The target is a DUF1292 domain-containing protein from Paenibacillus, possibly a single domain of it: MMKYGAEHEEHQFDLKFREAEERGQWRDLYLDLTFKAGQAQPEDLEDPSVLVICNQHGDIVQIVLHDGGCDCEFQFTPMEKAQIEDFVAKHVSV

The starting binder is a nanobody, numbered sequentially along its chain: QVQLVESGGGLVQPGRSLRLSCAASGYDLSRHESAWYRQAPGKQRELVASILGTGFILYADSVKGRFTISRDNGKNTVYLQMNSLKPEDTAVYYCNVGRLKYWGQGTQVTVSS

Computed backbone of the complex, before any changes:
Amino acid sequence: MMKYGAEHEEHQFDLKFREAEERGQWRDLYLDLTFKAGQAQPEDLEDPSVLVICNQHGDIVQIVLHDGGCDCEFQFTPMEKAQIEDFVAKHVSV
Amino acid sequence: QVQLVESGGGLVQPGRSLRLSCAASGYDLSRHESAWYRQAPGKQRELVASILGTGFILYADSVKGRFTISRDNGKNTVYLQMNSLKPEDTAVYYCNVGRLKYWGQGTQVTVSS
């Protein structure tokens, strides 16, 4: 995860599909996120989850890290986004 | 307590422009998602534009290229610049912050000759 003013770390996640919500031409996928064993959750990240925004064809257009259901200062690295994309492709019908 | 006050709506002719403003109090818009939704009579409320805390911007296809969302953190205000307005843009426009949590009262936009 990347944060302003700090060195980034690559994390491994356990992901679980929670729900999908349609917002007009967009489909939001909400995923539960748990850090894998041996991964240190950042201290200032209290209630992490994932918002995946898809278009109407199921293409992912953005992946957003949430804290407490809102945007936060952390961002996923490209490798972390790849984990999330792989999870969605294998486990979520869009 | 969170308050959102929309302004800038009105009646305009097709092809004209309006700028909507949403001034927030009790909620810091910097680094948080702000969005504009609209609801036309007989339709469901739909996302028009959003600006994420990261600065990433999302537009509905129907408004892309005509509408611009922006945020002024110094004024704690989010804007929607609406150019080249069409009759199809007629709706009540709602400011939303906190990911569907807090809503303004709405401002009417009517595009008619």
């Amino acid at each position: 995860m990347m944060k302003y003013g700090a060195e980034h770390e690559e994390h491994q996640f356990d992901l679980k599909f929670r729900e999908a919500e349609e917002r007009g031409q967009w489909r939001d996928l909400y995923l539960d996120l748990t850090f894998k064993a041996g991964q240190a959750q950042p201290e200032d990240l209290e209630d992490p989850s994932v918002l995946v925004i898809c278009n109407q064809h199921g293409d992912i257009v953005q992946i957003v890290l949430h804290d407490g259901g809102c945007d936060c200062e952390f961002q996923f690295t490209p490798m972390e986004k790849a984990q999330i994309e792989d999870f969605v492709a294998k486990h979520v019908s869009v | 307590q969170v308050q959102l006050v929309e302004s800038g709506g009105g009646l305009v002719q097709p092809g004209r422009s309006l700028r909507l403003s949403c001034a927030a109090s009790g909620y810091d818009l910097s680094r948080h998602e702000s969005a504009w939704y609209r609801q036309a009579p007989g339709k469901q409320r739909e996302l028009v534009a959003s600006i994420l805390g990261t600065g990433f911007i999302l537009y509905a296809d129907s408004v892309k290229g005509r509408f611009t969302i922006s945020r002024d953190n110094g004024k704690n205000t989010v804007y929607l610049q609406m150019n080249s307005l069409k009759p199809e843009d007629t709706a009540v426009y709602y400011c939303n912050v906190g990911r569907l949590k807090y809503w303004g009262q709405g401002t009417q936009v009517t595009v008619s000759s």

Every structure here comes from a model, and every effect on binding is predicted from those structures rather than measured.

## Trial 1: positions 58 and 59

Q: The starting nanobody, our first parent, has no reliable pose on the target and so no known contacts. What follows from two conservative mutations in its CDR2, L to I at position 58 and Y to F at position 59?

A: Predicted binding is reduced. The variant also lacks a dependable pose, so contacts cannot tell us whether the shifted branch or the missing hydroxyl matters.

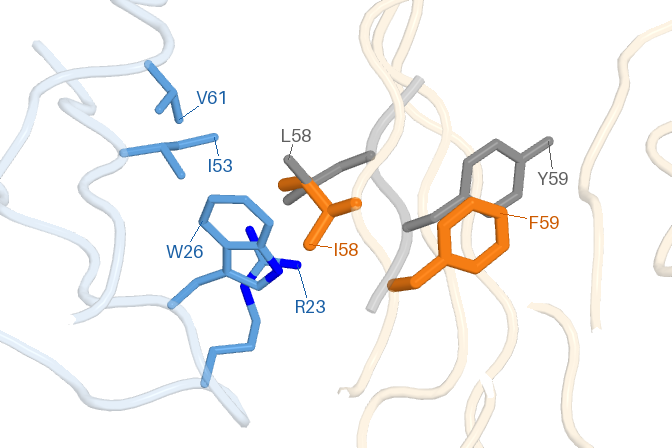
The mutations L to I at 58 and Y to F at 59 are shown with target R23, W26, I53 and V61, with old side chains gray, new ones orange and target residues blue. The close-ups each come from a single predicted structure, whose polar contacts are dashed; only those that persist from model to model count as bonds in the text.

## Trial 2: position 32

Q: Binder H32 lies in CDR1, with no established partner. What does H to K at position 32 do?

A: Predicted binding is essentially unchanged. Adding a positive charge here leaves the placement uncertain, and the parent stays.

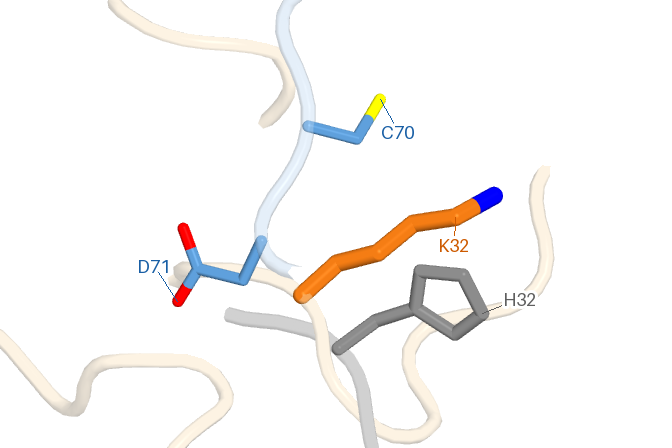
H to K at 32 is shown with target C70 and D71.

## Trial 3: positions 27 and 59

Q: Neither binder tyrosine in this trial has known contacts. How does the design fare with Y to V at position 27 in CDR1 and Y to L at position 59 in CDR2?

A: Predicted affinity rises sharply, and this becomes the parent. The nanobody now takes a defined pose, in which V27 makes no consistent contact and L59 only grazes target Q25 and W26. Shedding a bulky ring may let the loops settle, but the contacts do not explain the gain or show which mutation provides it.

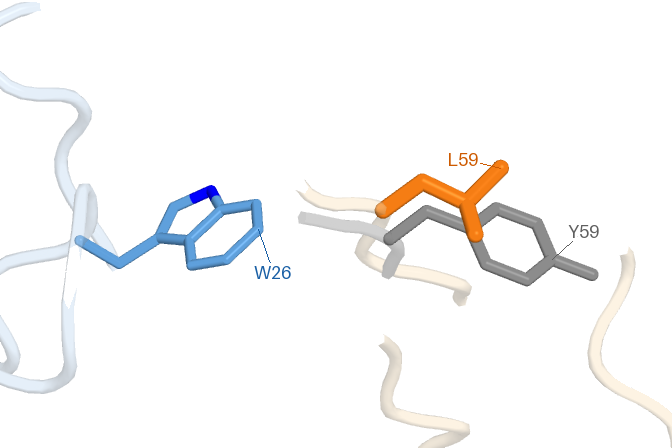
Y to L at 59 is shown with target W26.

## Trial 4: positions 31 and 99

Q: Binder R31, in CDR1, forms a backbone-to-backbone hydrogen bond with target D71. Binder R99, in CDR3, makes a salt bridge with target D28, hydrogen-bonds to Y30 and rests on L51, while sitting near the positive R23. What comes of R to Y at position 31 and R to H at position 99?

A: Predicted binding is improved, and both mutations are carried forward. Y31 lies against target E73. H99 gives up the salt bridge but keeps the bond to target Y30 and packs against Y30, L51 and H66. A mostly neutral ring plausibly suits this patch and eases repulsion from target R23, although Y31 may also contribute.

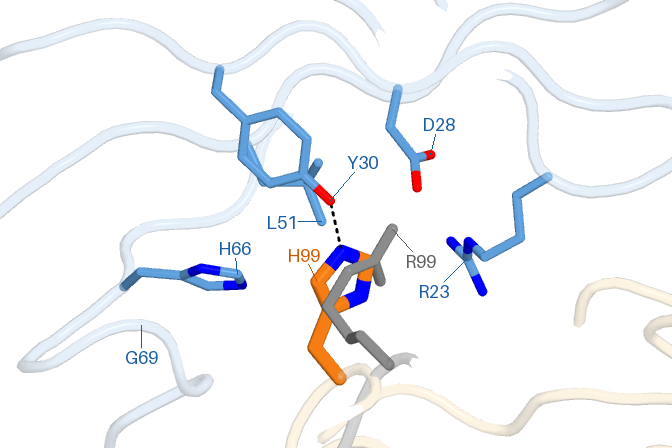
R to H at 99 is shown with target R23, D28, Y30, L51 and H66.

## Trial 5: position 52

Q: Binder L52, in CDR2, nestles against target I53 and Q62. What is the effect of L to Y at position 52?

A: Predicted affinity falls. Tyrosine contacts target V64 instead. Binder H32 gains a hydrogen bond to the backbone of target D71, but binder G53 loses its bond to D71, and binder E33 and L47 lose their salt bridge and packing with target R23. The larger ring probably pushes the interface out of alignment.

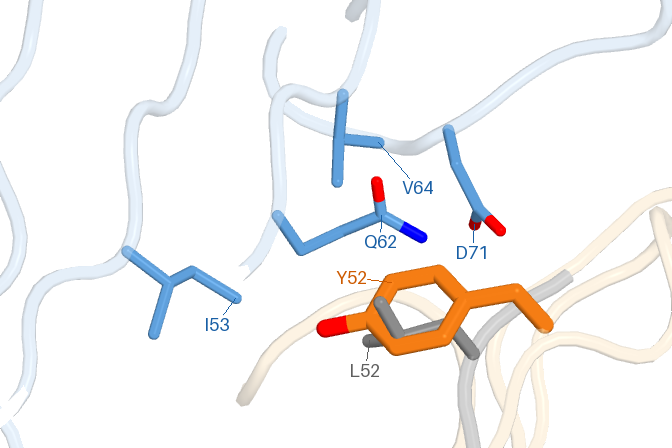
L to Y at 52 is shown with target I53, Q62, V64 and D71.

## Trial 6: positions 31 and 56

Q: Binder Y31 leans on target E73, and binder F56, in CDR2, on target Q62. What happens with Y to L at position 31 and F to L at position 56?

A: The pair is predicted to diminish binding greatly. Each leucine keeps the same partner, and binder H99 gains a hydrogen bond to target D28, but the salt bridge from binder E33 to target R23 disappears. Flat rings may cover these polar side chains better than leucine does, though the mutations cannot be separated here.

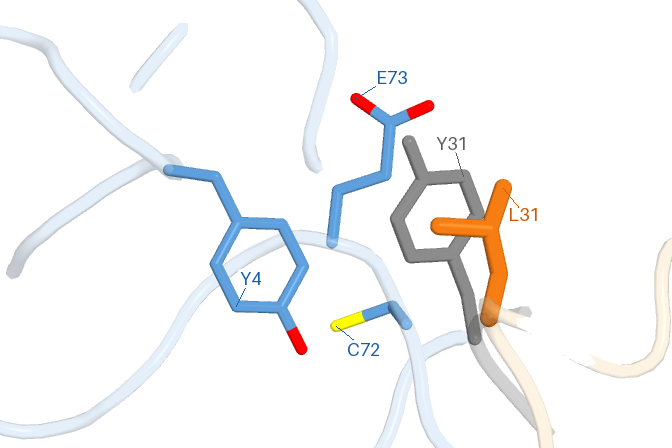
Y to L at 31 is shown with target Y4, C72 and E73.

## Trial 7: positions 52 and 58

Q: Binder L52 and L58 both touch target I53, with L52 also meeting Q62 and L58 meeting W26. What about L to D at position 52 with L to F at position 58?

A: Predicted affinity falls steeply, and the model can no longer place the nanobody reliably. Burying a carboxylate against a hydrophobic surface is costly, and the added ring could crowd target W26. Either might be responsible.

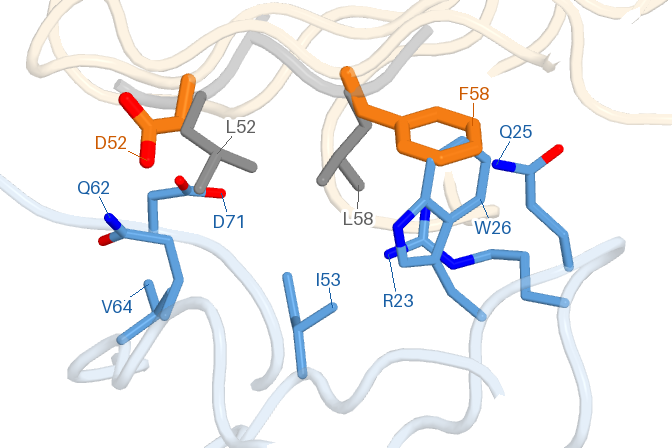
L to D at 52 and L to F at 58 are laid onto the parent's pose, with target W26, I53, Q62 and V64.

## Trial 8: positions 52 and 99

Q: Binder L52 sits on target I53 and Q62, while binder H99 bonds to target Y30 and packs among Y30, L51 and H66. How does L to D at position 52 fare alongside H to N at position 99?

A: Predicted binding is greatly reduced, again without a trustworthy pose. Aspartate at 52 is common to this trial and the previous one, making it a suspect. However, asparagine also removes a packing ring, so the cause remains open.

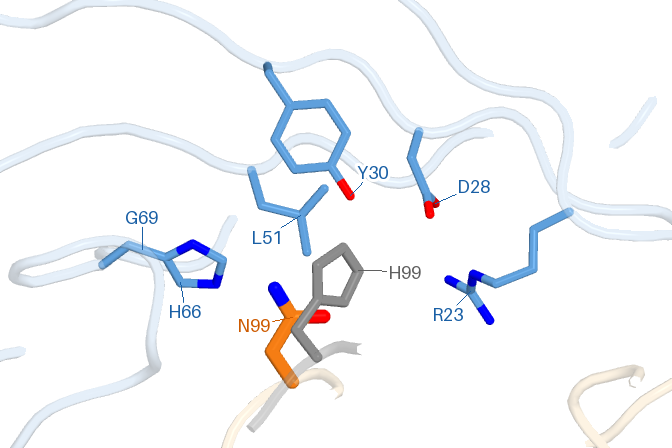
H to N at 99 is shown with target R23, D28, Y30, L51 and H66.

## Trial 9: positions 31 and 56

Q: The rings of binder Y31 and F56 cover target E73 and Q62, respectively. What results from Y to S at position 31 and F to W at position 56?

A: There is a large fall in predicted affinity. S31 merely brushes target D71, C72 and E73, and W56 packs against target V61 instead of Q62. Binder E33 moves away from the like charge of target D71, but that does not compensate. Serine may be too small, tryptophan too large, or both.

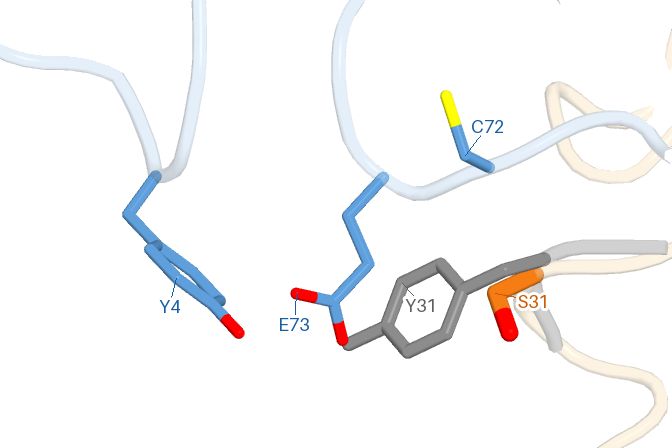
Y to S at 31 is shown with target Y4, C72 and E73.

## Trial 10: position 50

Q: Binder S50, in CDR2, makes only slight contact with target R23. What does S to I at position 50 bring?

A: This mutation is predicted to boost binding, and it joins the parent. I50 itself still only skims target R23. Binder H99 gains a hydrogen bond to R23, while binder E33 loses a backbone bond to target D71 and binder K101 loosens its contact with target C70. The benefit may be indirect, with a branched hydrophobic side chain steadying its strand or its neighbors.

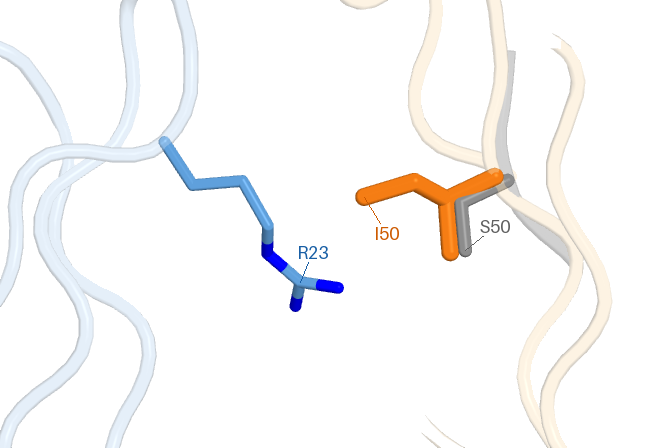
S to I at 50 is shown with target R23.

## Trial 11: position 101

Q: Binder K101, in CDR3, lightly touches target C70. What follows from K to S at position 101?

A: Predicted binding is strongly reduced. Serine has no lasting contact, and binder H99 stops packing against target H66. This comes despite new contacts from binder Y31, H32 and E33 to target E73, C70 and D71, respectively. Lysine may support the CDR3 conformation or complement the nearby acidic loop, but its slight contact does not explain so large an effect.

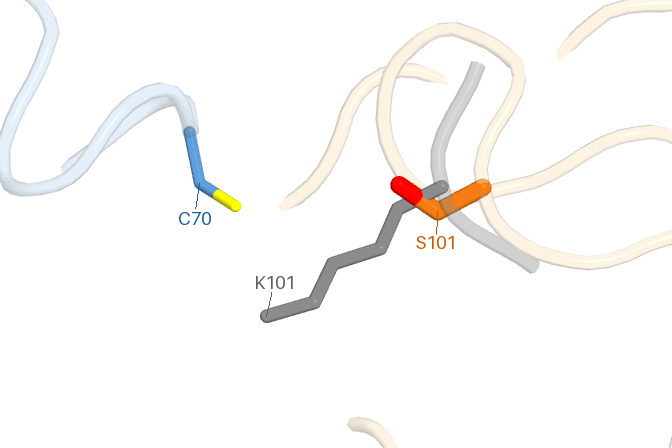
K to S at 101 is shown with target C70.

## Trial 12: positions 52 and 56

Q: In this parent, binder L52 packs against target I53 and Q62, and binder F56 against target V61 and Q62. What is the result of L to H at position 52 and F to T at position 56?

A: Predicted affinity drops heavily, and no credible pose remains. Both replacements are more polar, so together they probably strip CDR2 of the hydrophobic surface that seats it on these target strands.

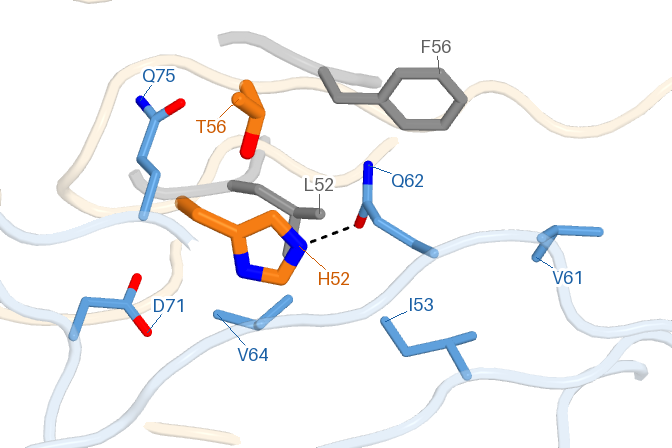
L to H at 52 and F to T at 56 are shown with target I53, V61, Q62 and V64.

## Trial 13: position 58

Q: Binder L58 rests against target W26 and I53. What happens with L to I at position 58, this time alone?

A: It is predicted to diminish binding substantially. Isoleucine keeps both partners and even reaches target V61, so the contacts do not account for the loss. Branching closer to the backbone may spoil the fit or strain CDR2, even though the two side chains are the same size.

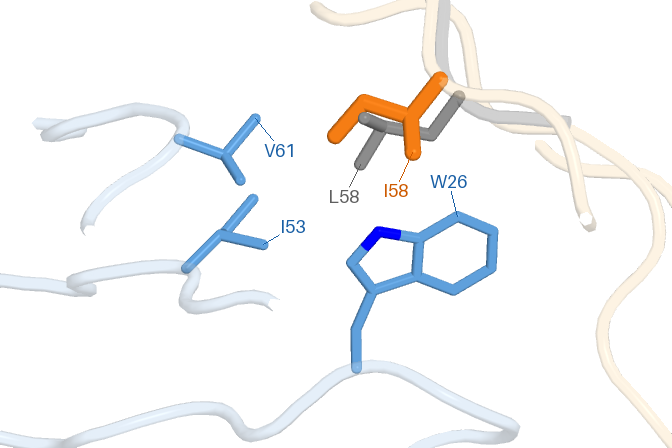
L to I at 58 is shown with target W26, I53 and V61.

## Trial 14: positions 56 and 101

Q: Binder F56 covers target V61 and Q62, and binder K101 grazes target C70. How do F to E at position 56 and K to R at position 101 perform?

A: Predicted binding is much reduced. E56 hydrogen-bonds to target Q62 but leaves V61, and binder L52 loses target I53. R101 bonds to the backbone of target G68 and packs against C70. The new polar contacts probably cannot repay the lost hydrophobic packing, although arginine may carry its own cost.

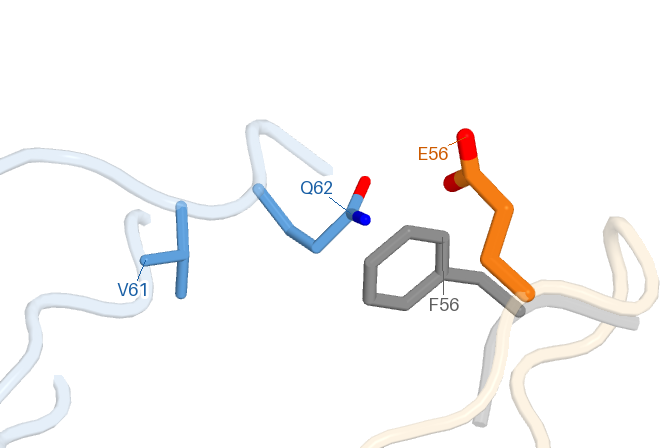
F to E at 56 is shown with target V61 and Q62.

## Trial 15: positions 32 and 99

Q: Binder H32 brushes target C70 and D71. Binder H99 hydrogen-bonds to target R23 and Y30 and packs against Y30, L51 and H66. What comes of H to N at position 32 and H to R at position 99?

A: Predicted affinity falls a long way. N32 just touches target C70, and binder L52 loses target Q62. R99 restores the salt bridge to target D28 and keeps the bond to Y30, but packs only against L51 and puts a positive charge beside R23. That repulsion is a plausible cause, though asparagine's share is unknown.

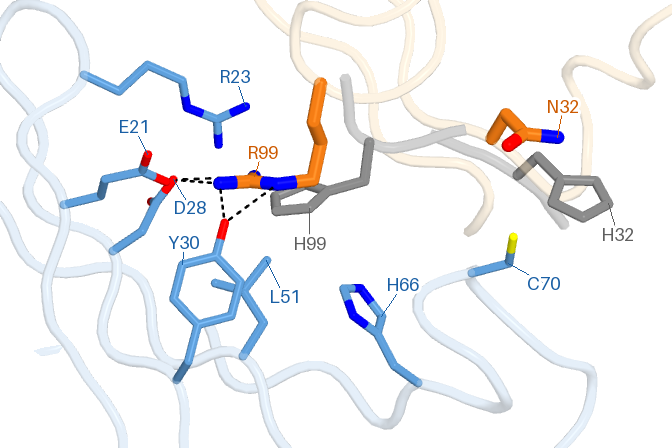
H to N at 32 and H to R at 99 are shown with target R23, D28, Y30, L51, H66 and C70.

## Trial 16: positions 50 and 59

Q: Binder I50 skims target R23, and binder L59 skims target Q25 and W26. What do I to V at position 50 and L to R at position 59 do?

A: Predicted binding is about unchanged, and the parent stays. Both new residues keep the same light contacts. Unless opposing effects cancel, valine can stand in for isoleucine, and position 59 is peripheral enough to accept a flexible, charged chain.

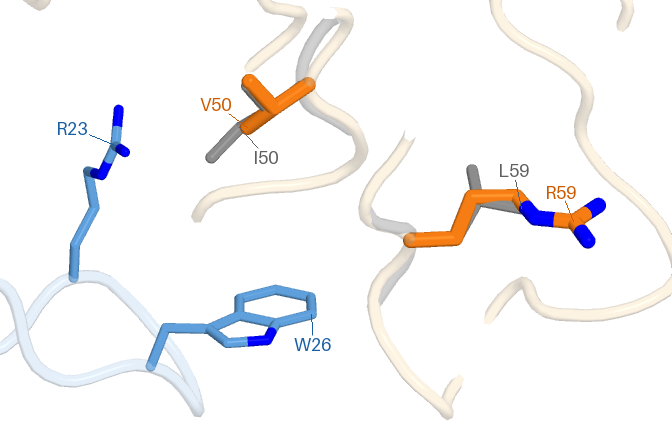
I to V at 50 and L to R at 59 are shown with target R23 and W26.

## Trial 17: positions 32 and 99

Q: Binder H32 sits loosely by target C70 and D71, while binder H99 engages target R23, Y30, L51 and H66. What about H to S at position 32 with H to R at position 99?

A: Predicted binding is sharply reduced. S32 barely reaches target D71. R99 bridges to target D28, bonds to Y30 and packs against H66, but again lies near R23. Together with trials 4 and 15, this suggests histidine suits position 99 better than arginine, although that mutation is never tested alone.

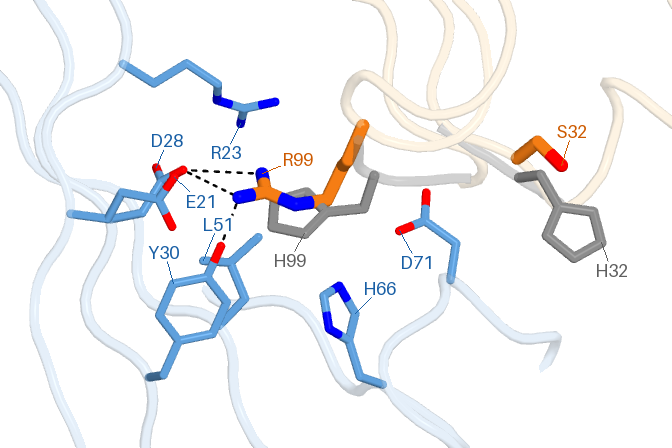
H to S at 32 and H to R at 99 are shown with target R23, D28, Y30, H66 and D71.

## Trial 18: positions 59 and 101

Q: Binder L59 lightly contacts target Q25 and W26, as binder K101 does target C70. What is the effect of L to Y at position 59 and K to D at position 101?

A: The pair is predicted to diminish binding severely, and the pose becomes uncertain. Tyrosine restores a residue of the unplaced starting design, while aspartate brings negative charge toward the loop carrying target D71 and E73. Either could be disruptive.

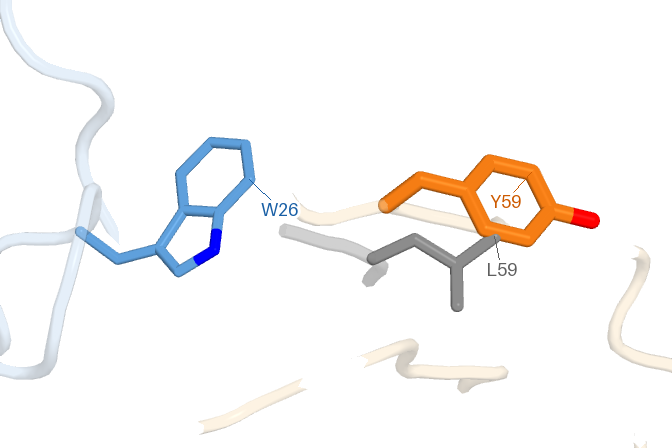
L to Y at 59 is shown with target W26.

## Trial 19: position 56

Q: Binder F56 lies against target V61 and Q62. How does F to L at position 56 fare by itself?

A: Predicted affinity falls. Leucine only grazes both partners, and binder G53 loses its backbone bond to target D71. New contacts from binder H32 and E33 to target D71, and from binder T54 to target Q62, do not offset this. The phenyl ring seems to fill a space that leucine cannot.

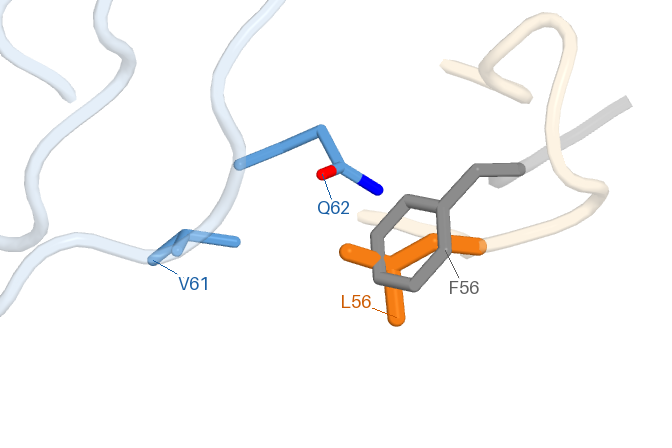
F to L at 56 is shown with target V61 and Q62.

## What the target asks of a binder

The best design comes from trial 10 and carries V27, Y31, I50, L59 and H99. Its modelled interface is confident, and its predicted binding is greatly improved over the start.

Its sequence is: QVQLVESGGGLVQPGRSLRLSCAASGVDLSYHESAWYRQAPGKQRELVAIILGTGFILLADSVKGRFTISRDNGKNTVYLQMNSLKPEDTAVYYCNVGHLKYWGQGTQVTVSS

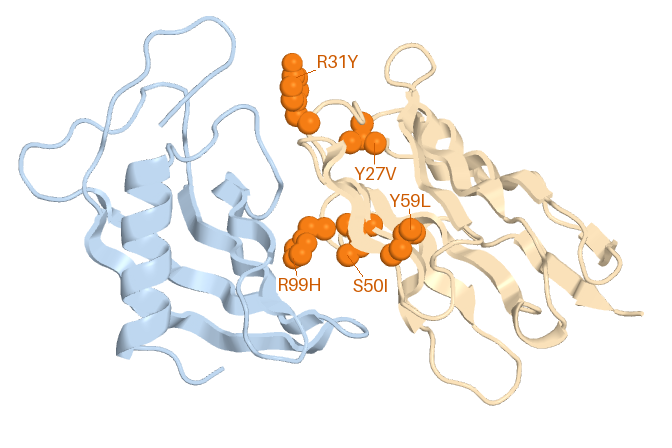
The final complex is shown with the target pale blue, the binder pale orange and the side chains that differ from the start as orange spheres.

The predictions favor a closely fitted hydrophobic CDR2. Binder L52 and L58 share target I53, L58 also meets W26, and binder F56 covers target V61 and Q62. Shape appears to matter as much as hydrophobicity, since tyrosine at 52, leucine at 56 and isoleucine at 58 each lower predicted affinity alone. Combinations that put polar residues at 52 or 56 also fare poorly.

In CDR3, the predictions favor histidine at 99, which hydrogen-bonds to target R23 and Y30 and packs against Y30, L51 and H66. Lysine at 101 is worth keeping despite its light contact. In CDR1, tyrosine at 31 against target E73 is preferred, though only on evidence from paired mutations.

Other binder residues complete the modelled interface without being tested: E33 forms a salt bridge with target R23, L47 packs against R23 and W26, the G53 backbone bonds to D71, T54 rests on Q75, and D61 bonds to Q25.

At the edges, the predictions favor isoleucine or valine at binder position 50 and leucine or arginine at 59, with valine at 27 retained. They argue against returning to tyrosine at 59, placing arginine at 99 beside target R23, or trading well-fitted packing for extra polar contacts.